# Tuning a nanobody against short-chain collagen C4-like

The surface this nanobody covers is a patch of strands and loops that mixes oily side chains, charged groups and exposed backbone. It belongs to short-chain collagen C4-like from Heteroscleromorpha sponges, and the sequence shown may be a single domain. All structures and effects on binding described here are computed predictions, not laboratory measurements.

Target: MGGAVYVRWGGLFVQWPGTELVYSGRAGGSRYNHRGGGANHLCMPDDPEHLQYTSGVQGNSYMYGVEYRPHSQPLQTVNYHNVPCAVCHVTTRATLLMIPAKVNCPTNWTTEYTGYLMTERYGHHRSTYECVDKDPESVAGLNGSNDYQALLYHVEPICTGLSCPPYDSEKELTCVVCSH

Starting nanobody: QVQLQESGGGLVQAGGSLRLSCAASGRTISKVLVGWFRQAPGKEREFVAAIVGTRGYTKYVDSVKGRFTISRDNSKNTVYLEMNSLKPEDTAVYYCGAPKSERNRSIDPEAMDYWGQGTQVTVSS

A model of the two together, with the target as the first chain:
Amino acid sequence: MGGAVYVRWGGLFVQWPGTELVYSGRAGGSRYNHRGGGANHLCMPDDPEHLQYTSGVQGNSYMYGVEYRPHSQPLQTVNYHNVPCAVCHVTTRATLLMIPAKVNCPTNWTTEYTGYLMTERYGHHRSTYECVDKDPESVAGLNGSNDYQALLYHVEPICTGLSCPPYDSEKELTCVVCSH
Amino acid sequence: QVQLQESGGGLVQAGGSLRLSCAASGRTISKVLVGWFRQAPGKEREFVAAIVGTRGYTKYVDSVKGRFTISRDNSKNTVYLEMNSLKPEDTAVYYCGAPKSERNRSIDPEAMDYWGQGTQVTVSS
Repeated sequence: MGGAVYVRWGGLFVQWPGTELVYSGRAGGSRYNHRGGGANHLCMPDDPEHLQYTSGVQGNSYMYGVEYRPHSQPLQTVNYHNVPCAVCHVTTRATLLMIPAKVNCPTNWTTEYTGYLMTERYGHHRSTYECVDKDPESVAGLNGSNDYQALLYHVEPICTGLSCPPYDSEKELTCVVCSH
Repeated sequence: QVQLQESGGGLVQAGGSLRLSCAASGRTISKVLVGWFRQAPGKEREFVAAIVGTRGYTKYVDSVKGRFTISRDNSKNTVYLEMNSLKPEDTAVYYCGAPKSERNRSIDPEAMDYWGQGTQVTVSS
């Protein structure tokens, strides 16, 4: 009974059978240079449903896809690709925790996935931090995109305020999503 | 009622290519995970590649990334594995597998409800 729900950013698959898909899709967000819209990301379903609408663009708020933009070897193979996502339900555990800057969960917690902490570039309009799967999936037939959208860059720690050591300004921050 | 049938295996020299097919019947595979797995003698069945969802999201084990490509033809209800730059380490019986539910996104072999009979791939050096 019970259970926890999380979004797996960049991953559409699980290693073990105790987690099930609620729905999958593509990450959505606000364009990097737009001041309006939400700062958060949403997993946009592959099968949207509609209510009453007015045809044509109305000059409202806009939902864009999200692109990976790593500069370094971690995740470089998905650079310019759109970020897929899955909303997952852990059926056998009720507590969920995302831990930045870690790769292992606490003792007796289950690792749902490990990844890299990512968010918008420092010179762009801000968005939320997301834990992006370290083995990100590729969409069949999808090649890189140069369309500027919402963007996810690696996060590097800055040693003003964060202690270095143990942090290292030359190392992209990690993350892990845990359940118990 | 659901049946999976692999074909396309064979003997090939290192560096060669093969294309495996997994034809499904009794169920449309356009939304459910379909995976390729392989089993070398004396080893457990291991994940190779999977495709899932209407958009065709894919995943590969690290040792085959860049060499193998999984694809799907919904009109033929068939999943393919194109294997290039084959190595002797790729020698195994290749199976396609699928879970019962489209909500099951596990790549663990124990999560599969249906299996094909397997097709042998032998890569000689």

Residues are numbered sequentially along each chain, not by an antibody scheme. The nanobody meets the target through three loops, CDR1, CDR2 and CDR3. Each round makes one or more swaps in the reference, meaning the best design so far.

## Round 1

Q: What does Y57R do in CDR2?

A: It scores far below the reference. The binder's Tyr57 rests against target Leu12 and hydrogen-bonds to Asp46, while the arginine version has no reliable placement. Extra positive charge near target Arg26 may be unwelcome.

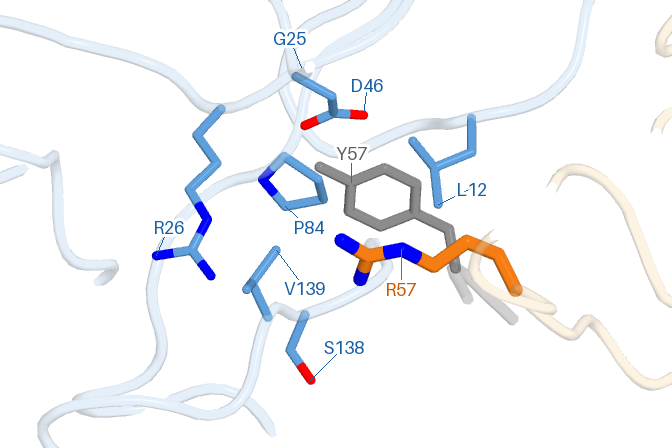
Y57R near target Leu12, Arg26 and Asp46, with the old side chain gray, the new one orange and target residues blue. Each close-up shows one of several predicted models, with close polar atoms joined by dashes; some don't hold up in repeat predictions, and the text doesn't count them.

## Round 2

Q: How does Y57L+R103M+S106M fare?

A: The trio scores far below the reference. The original side chains hydrogen-bond to target Asp46, the Leu21 backbone and the Gln15 backbone, respectively. Their oily replacements are poorly equipped for this, but the predicted pose is uncertain and no single swap can be blamed.

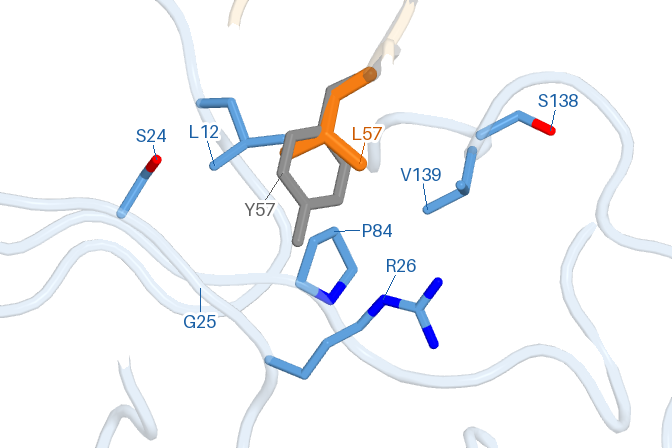
Y57L, with the variant laid onto the reference pose, near target Leu12 and Arg26.

## Round 3

Q: What comes of T54I?

A: Isoleucine scores below threonine, and the variant cannot be placed with confidence. The binder's Thr54 has no consistent contact with the target, so contacts do not explain the drop.

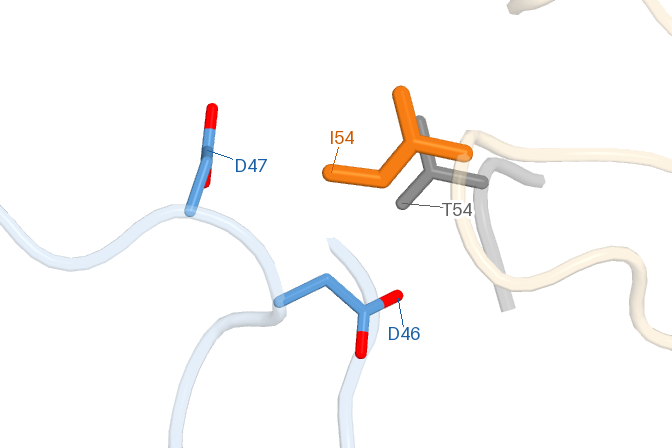
T54I beside target Asp46 and Asp47.

## Round 4

Q: What happens with V52W?

A: The design scores far below the reference. The binder's Val52 sits against target Phe13, and with tryptophan no dependable pose emerges. The double ring is probably too large for that space.

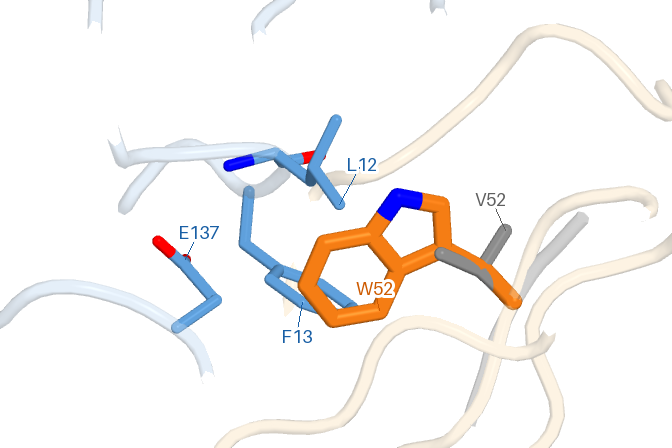
V52W, superimposed on the reference pose, near target Leu12, Phe13 and Glu137.

## Round 5

Q: And I107W, in CDR3?

A: This too scores far below the reference. The binder's Ile107 lies against target Phe13 and Gln15 while its backbone hydrogen-bonds to that of Val14. Tryptophan leaves the pose unresolved, perhaps because its bulk pushes the backbones apart.

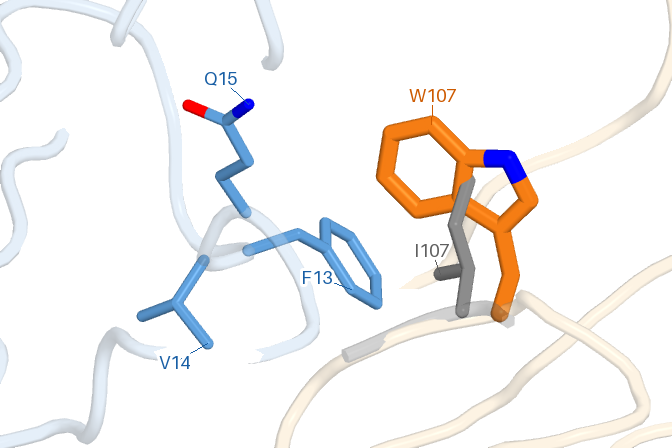
I107W with target Phe13, Val14 and Gln15.

## Round 6

Q: Where does A50W+G56M+T58Y land?

A: It scores far below the reference. In the binder, Ala50 only grazes target Phe13, Thr58 brushes Phe13 and Glu137, and Gly56 has no regular partner. All three swaps add bulk, so crowding is plausible, though without a trustworthy pose the cause stays open.

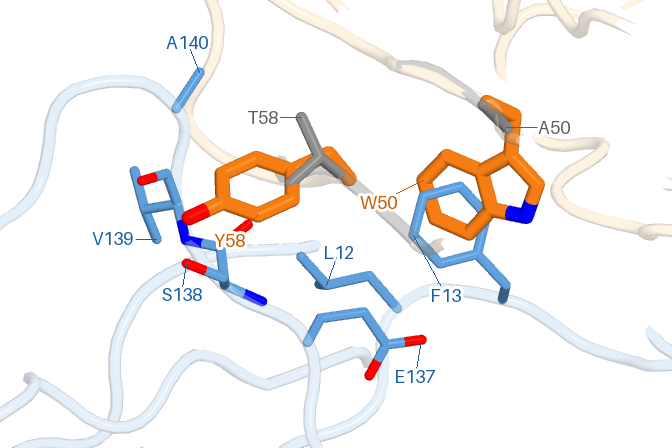
T58Y and A50W, overlaid on the reference pose, near target Phe13 and Glu137.

## Round 7

Q: What is the effect of R103Y?

A: Tyrosine scores far below arginine. The binder's Arg103 hydrogen-bonds to the backbone of target Leu21 through both its own backbone and its side chain. The variant has no settled pose, suggesting that a rigid ring cannot reproduce this arrangement.

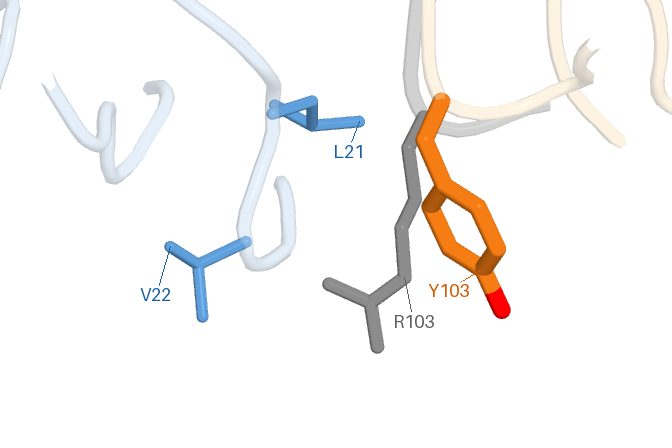
R103Y beside target Leu21 and Val22.

## Round 8

Q: How does Y57D compare?

A: It scores above the starting design and becomes the reference. Asp57 keeps tyrosine's contact with target Leu12 but gives up the hydrogen bond to Asp46. Over in CDR3, Arg103 gains a salt bridge to target Glu20, and Asn104 settles against target Trp16. Negative charge may suit the neighborhood of target Arg26, although no salt bridge to it appears in this design.

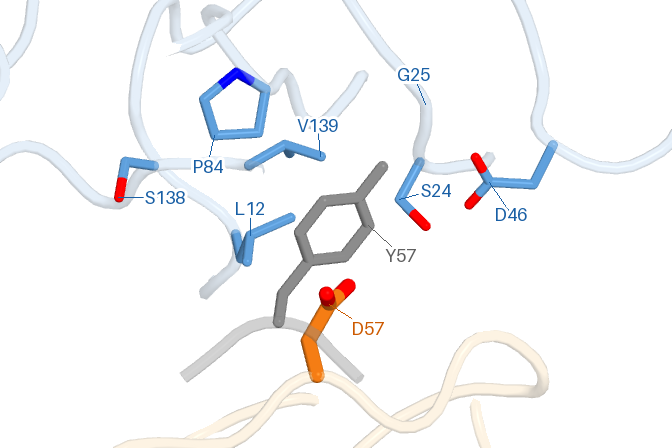
Y57D near target Leu12, Gly25 and Asp46.

## Round 9

Q: With Asp57 in place, what does N104S do?

A: The swap scores far below the reference. The binder's Asn104 leans on target Trp16, whereas the serine variant is not reliably positioned. Serine may be too short to reach the ring.

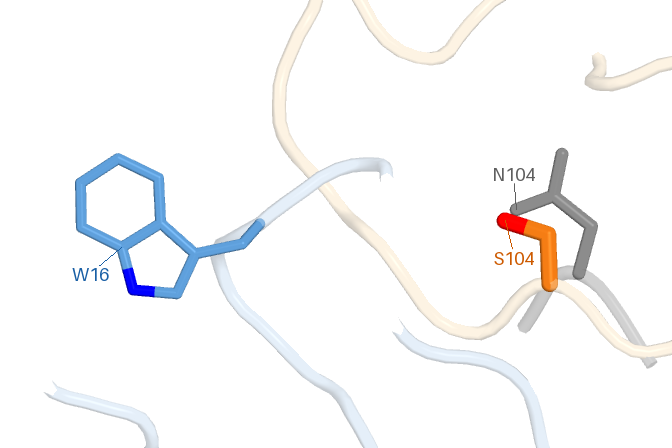
N104S beside target Trp16.

## Round 10

Q: What about T54K+R55W+N104Y?

A: Together they score above the reference, and all three are carried forward. Lys54 touches target Asp46 and hydrogen-bonds to its backbone, where threonine had no steady partner. Arg55 formed a salt bridge with Asp46 but sat close to the like charge of target Arg26. Neutral Trp55 lies against both and hydrogen-bonds to Asp46. Tyr104 keeps the contact with target Trp16 and extends to Glu20.

The binder's Asp57 also gains a salt bridge to Arg26. Better charge matching and broader packing probably help, but the credit cannot be divided among the swaps.

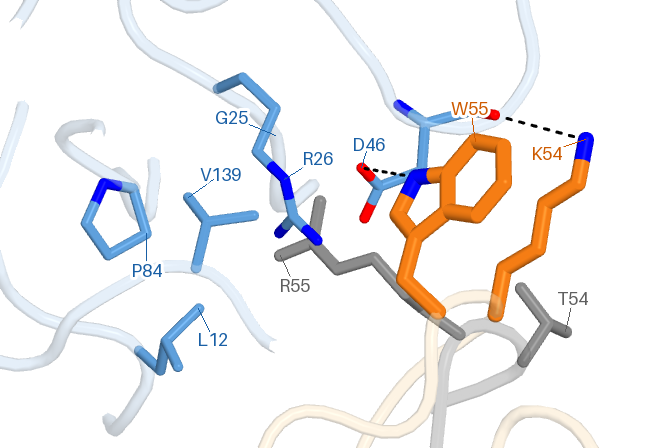
R55W and T54K near target Gly25, Arg26 and Asp46.

## Round 11

Q: What follows from D57T+Y104L+S106N?

A: This combination scores far below the reference, and its pose is uncertain. Threonine cannot keep Asp57's salt bridge to target Arg26, and leucine removes the ring that lay against target Trp16 and Glu20. Ser106 only skims target Phe13, Val14 and Trp16. Any of the three swaps could contribute.

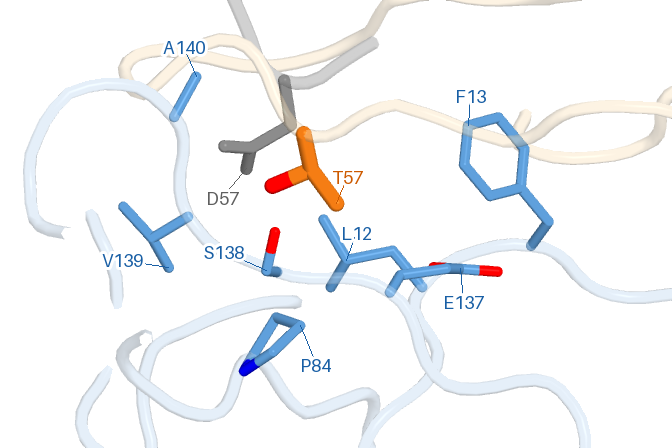
D57T near target Leu12, Val139 and Ala140.

## Round 12

Q: How does K54T+W55V+Y104S turn out?

A: It scores far below the reference. Smaller side chains replace Lys54 at target Asp46, Trp55 at Arg26 and Asp46, and Tyr104 at Trp16 and Glu20. No convincing pose results, possibly because both binder loops lose packing at once.

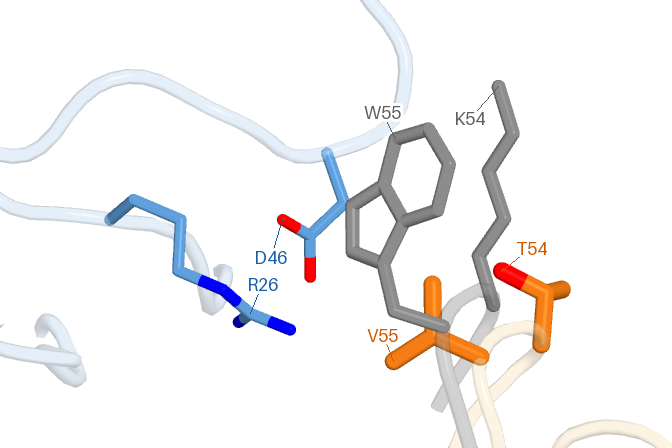
W55V and K54T with target Arg26 and Asp46.

## Round 13

Q: What does L33Y do in CDR1?

A: Tyrosine scores above leucine and joins the reference. Both sit against target Phe13, but tyrosine offers a ring-to-ring contact, which may fit better. The binder's Ala50 now meets Phe13 too, while Lys54 gains contact with target Asp47 and a hydrogen bond from its own backbone to Asp46. In exchange, hydrogen bonds from Trp55 to Asp46 and from Asp57 to the target's Ala140 backbone disappear.

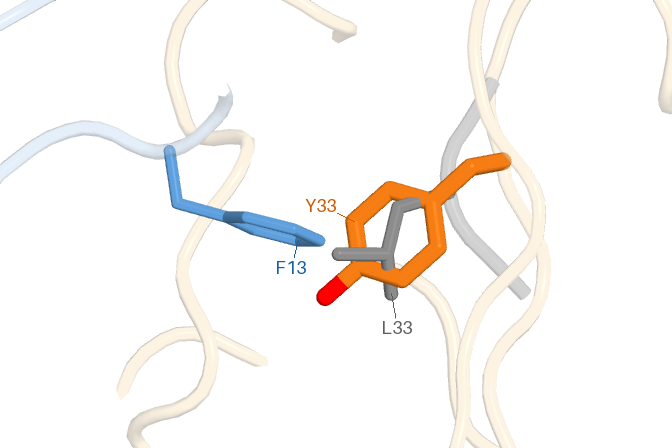
L33Y beside target Phe13.

## Round 14

Q: What is the result of K54I?

A: The variant scores below the reference. Lys54 touches target Asp46 and Asp47 and makes a backbone hydrogen bond to Asp46, whereas isoleucine only rests against Asp46. The binder's Trp55 also loses touch with target Pro45, and its Asp62 comes near the like-charged target Asp135. This acidic loop seems to prefer a polar neighbor, as isoleucine also trailed threonine.

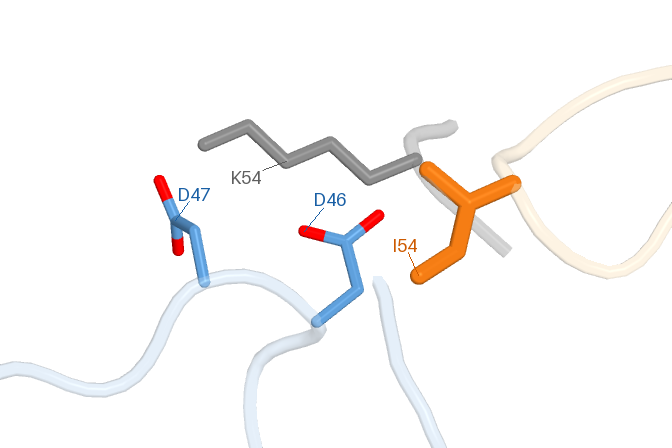
K54I with target Asp46 and Asp47.

## Round 15

Q: How does W55N fare?

A: Asparagine scores below tryptophan. Trp55 spreads across target Gly25, Arg26, Pro45 and Asp46, while Asn55 offers just a hydrogen bond to Asp46. The binder's Val52 loses target Leu12, Lys54 loses its hold on Asp46, and Asp57 ends up near that same acid. The broad ring appears to help seat the whole CDR2 loop.

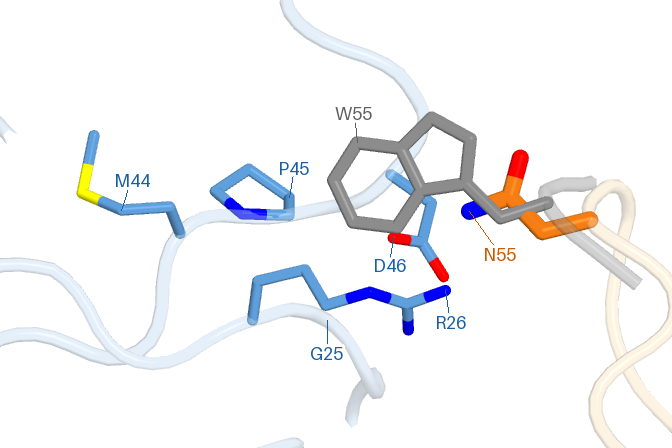
W55N near target Gly25, Arg26, Pro45 and Asp46.

## Round 16

Q: What does Y104S do on its own?

A: It scores far below the reference. Tyr104 lies against target Trp16 and Glu20, and serine leaves the placement in doubt. Serine has now done poorly in place of both asparagine and tyrosine, which suggests this position needs more reach.

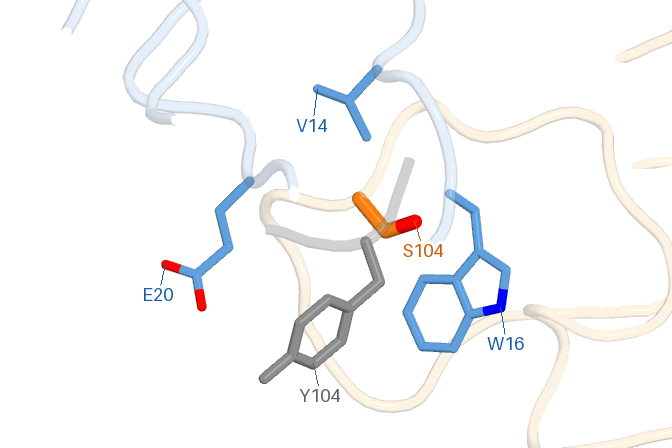
Y104S, laid onto the reference pose, near target Val14, Trp16 and Glu20.

## Round 17

Q: Where does W55M+E102W+I107V land?

A: The set scores below the reference. Trp102 rests on target Leu21 and Val22, where glutamate only grazed Leu21, and Val107 keeps the contact with target Phe13. Met55 retains target Arg26 and Asp46 but not Gly25 or Pro45. The binder's Val52 and Lys54 lose the same contacts as with W55N, which points to position 55 without isolating it.

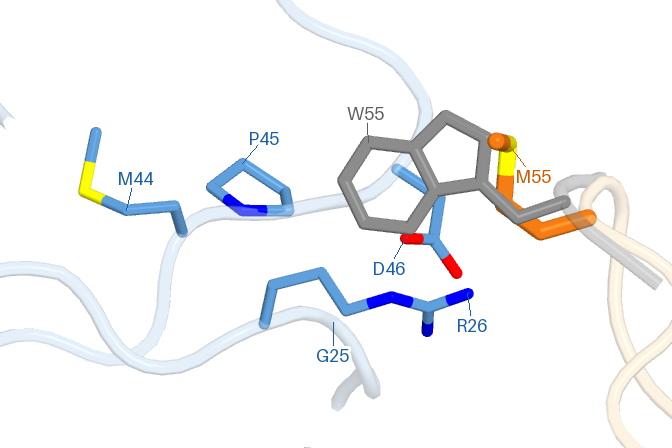
W55M among target Gly25, Arg26, Pro45 and Asp46.

## Round 18

Q: And E102V?

A: Valine scores below glutamate. Both make only glancing contact with target Leu21, so the contacts leave the difference unexplained.

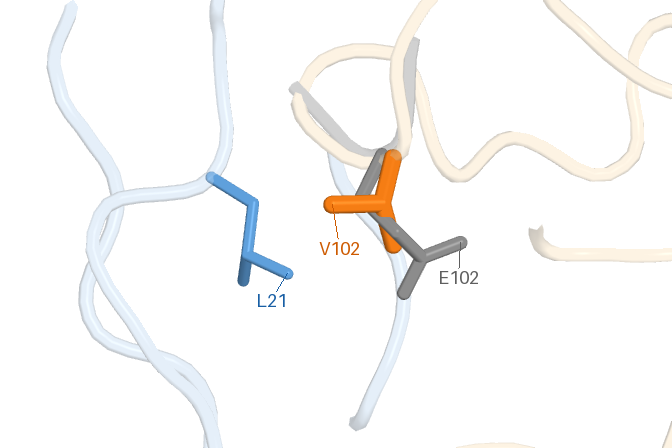
E102V beside target Leu21.

## The final design

The best design is the reference from round 13, carrying L33Y+T54K+R55W+Y57D+N104Y. It scores far above the start, and its interface is predicted with confidence.

Final nanobody: QVQLQESGGGLVQAGGSLRLSCAASGRTISKVYVGWFRQAPGKEREFVAAIVGKWGDTKYVDSVKGRFTISRDNSKNTVYLEMNSLKPEDTAVYYCGAPKSERYRSIDPEAMDYWGQGTQVTVSS

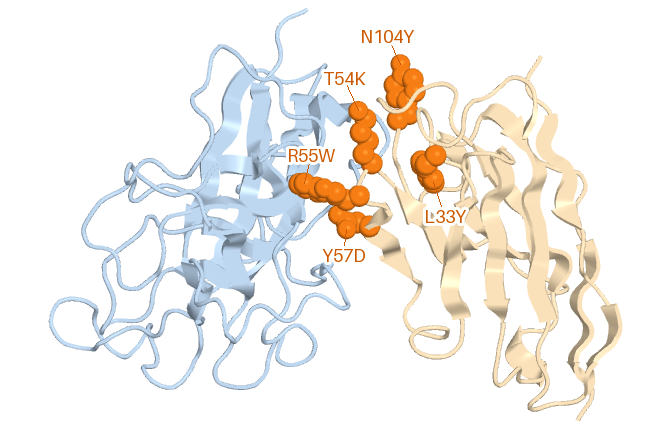
The final complex, with the target pale blue, the binder pale orange and side chains that differ from the start as orange spheres.

## What this target wants

The predictions favor a close-fitting enclosure for target Phe13, built from the binder's Tyr33, Ala50, Val52 and Ile107 and edged by Lys59, which pairs with target Glu137. A ring suits position 33, while 52 and 107 do better with their branched, oily side chains than with tryptophan.

Around target Arg26 and Asp46, the favored CDR2 has an acid at 57, a broad neutral ring at 55 and lysine at 54. In CDR3, Arg103 and Arg105 pair with the backbone of target Leu21 and Val14, respectively, though Arg105 was never varied. Tyr104 reaches target Trp16 and Glu20, with the binder's Asp108 and Ala111 also covering Trp16.

On these predictions, the choices to avoid are arginine at 57, tryptophan at 52 or 107, tyrosine at 103 and serine at 104. Isoleucine at 54, asparagine at 55 and valine at 102 carry smaller but clear predicted costs.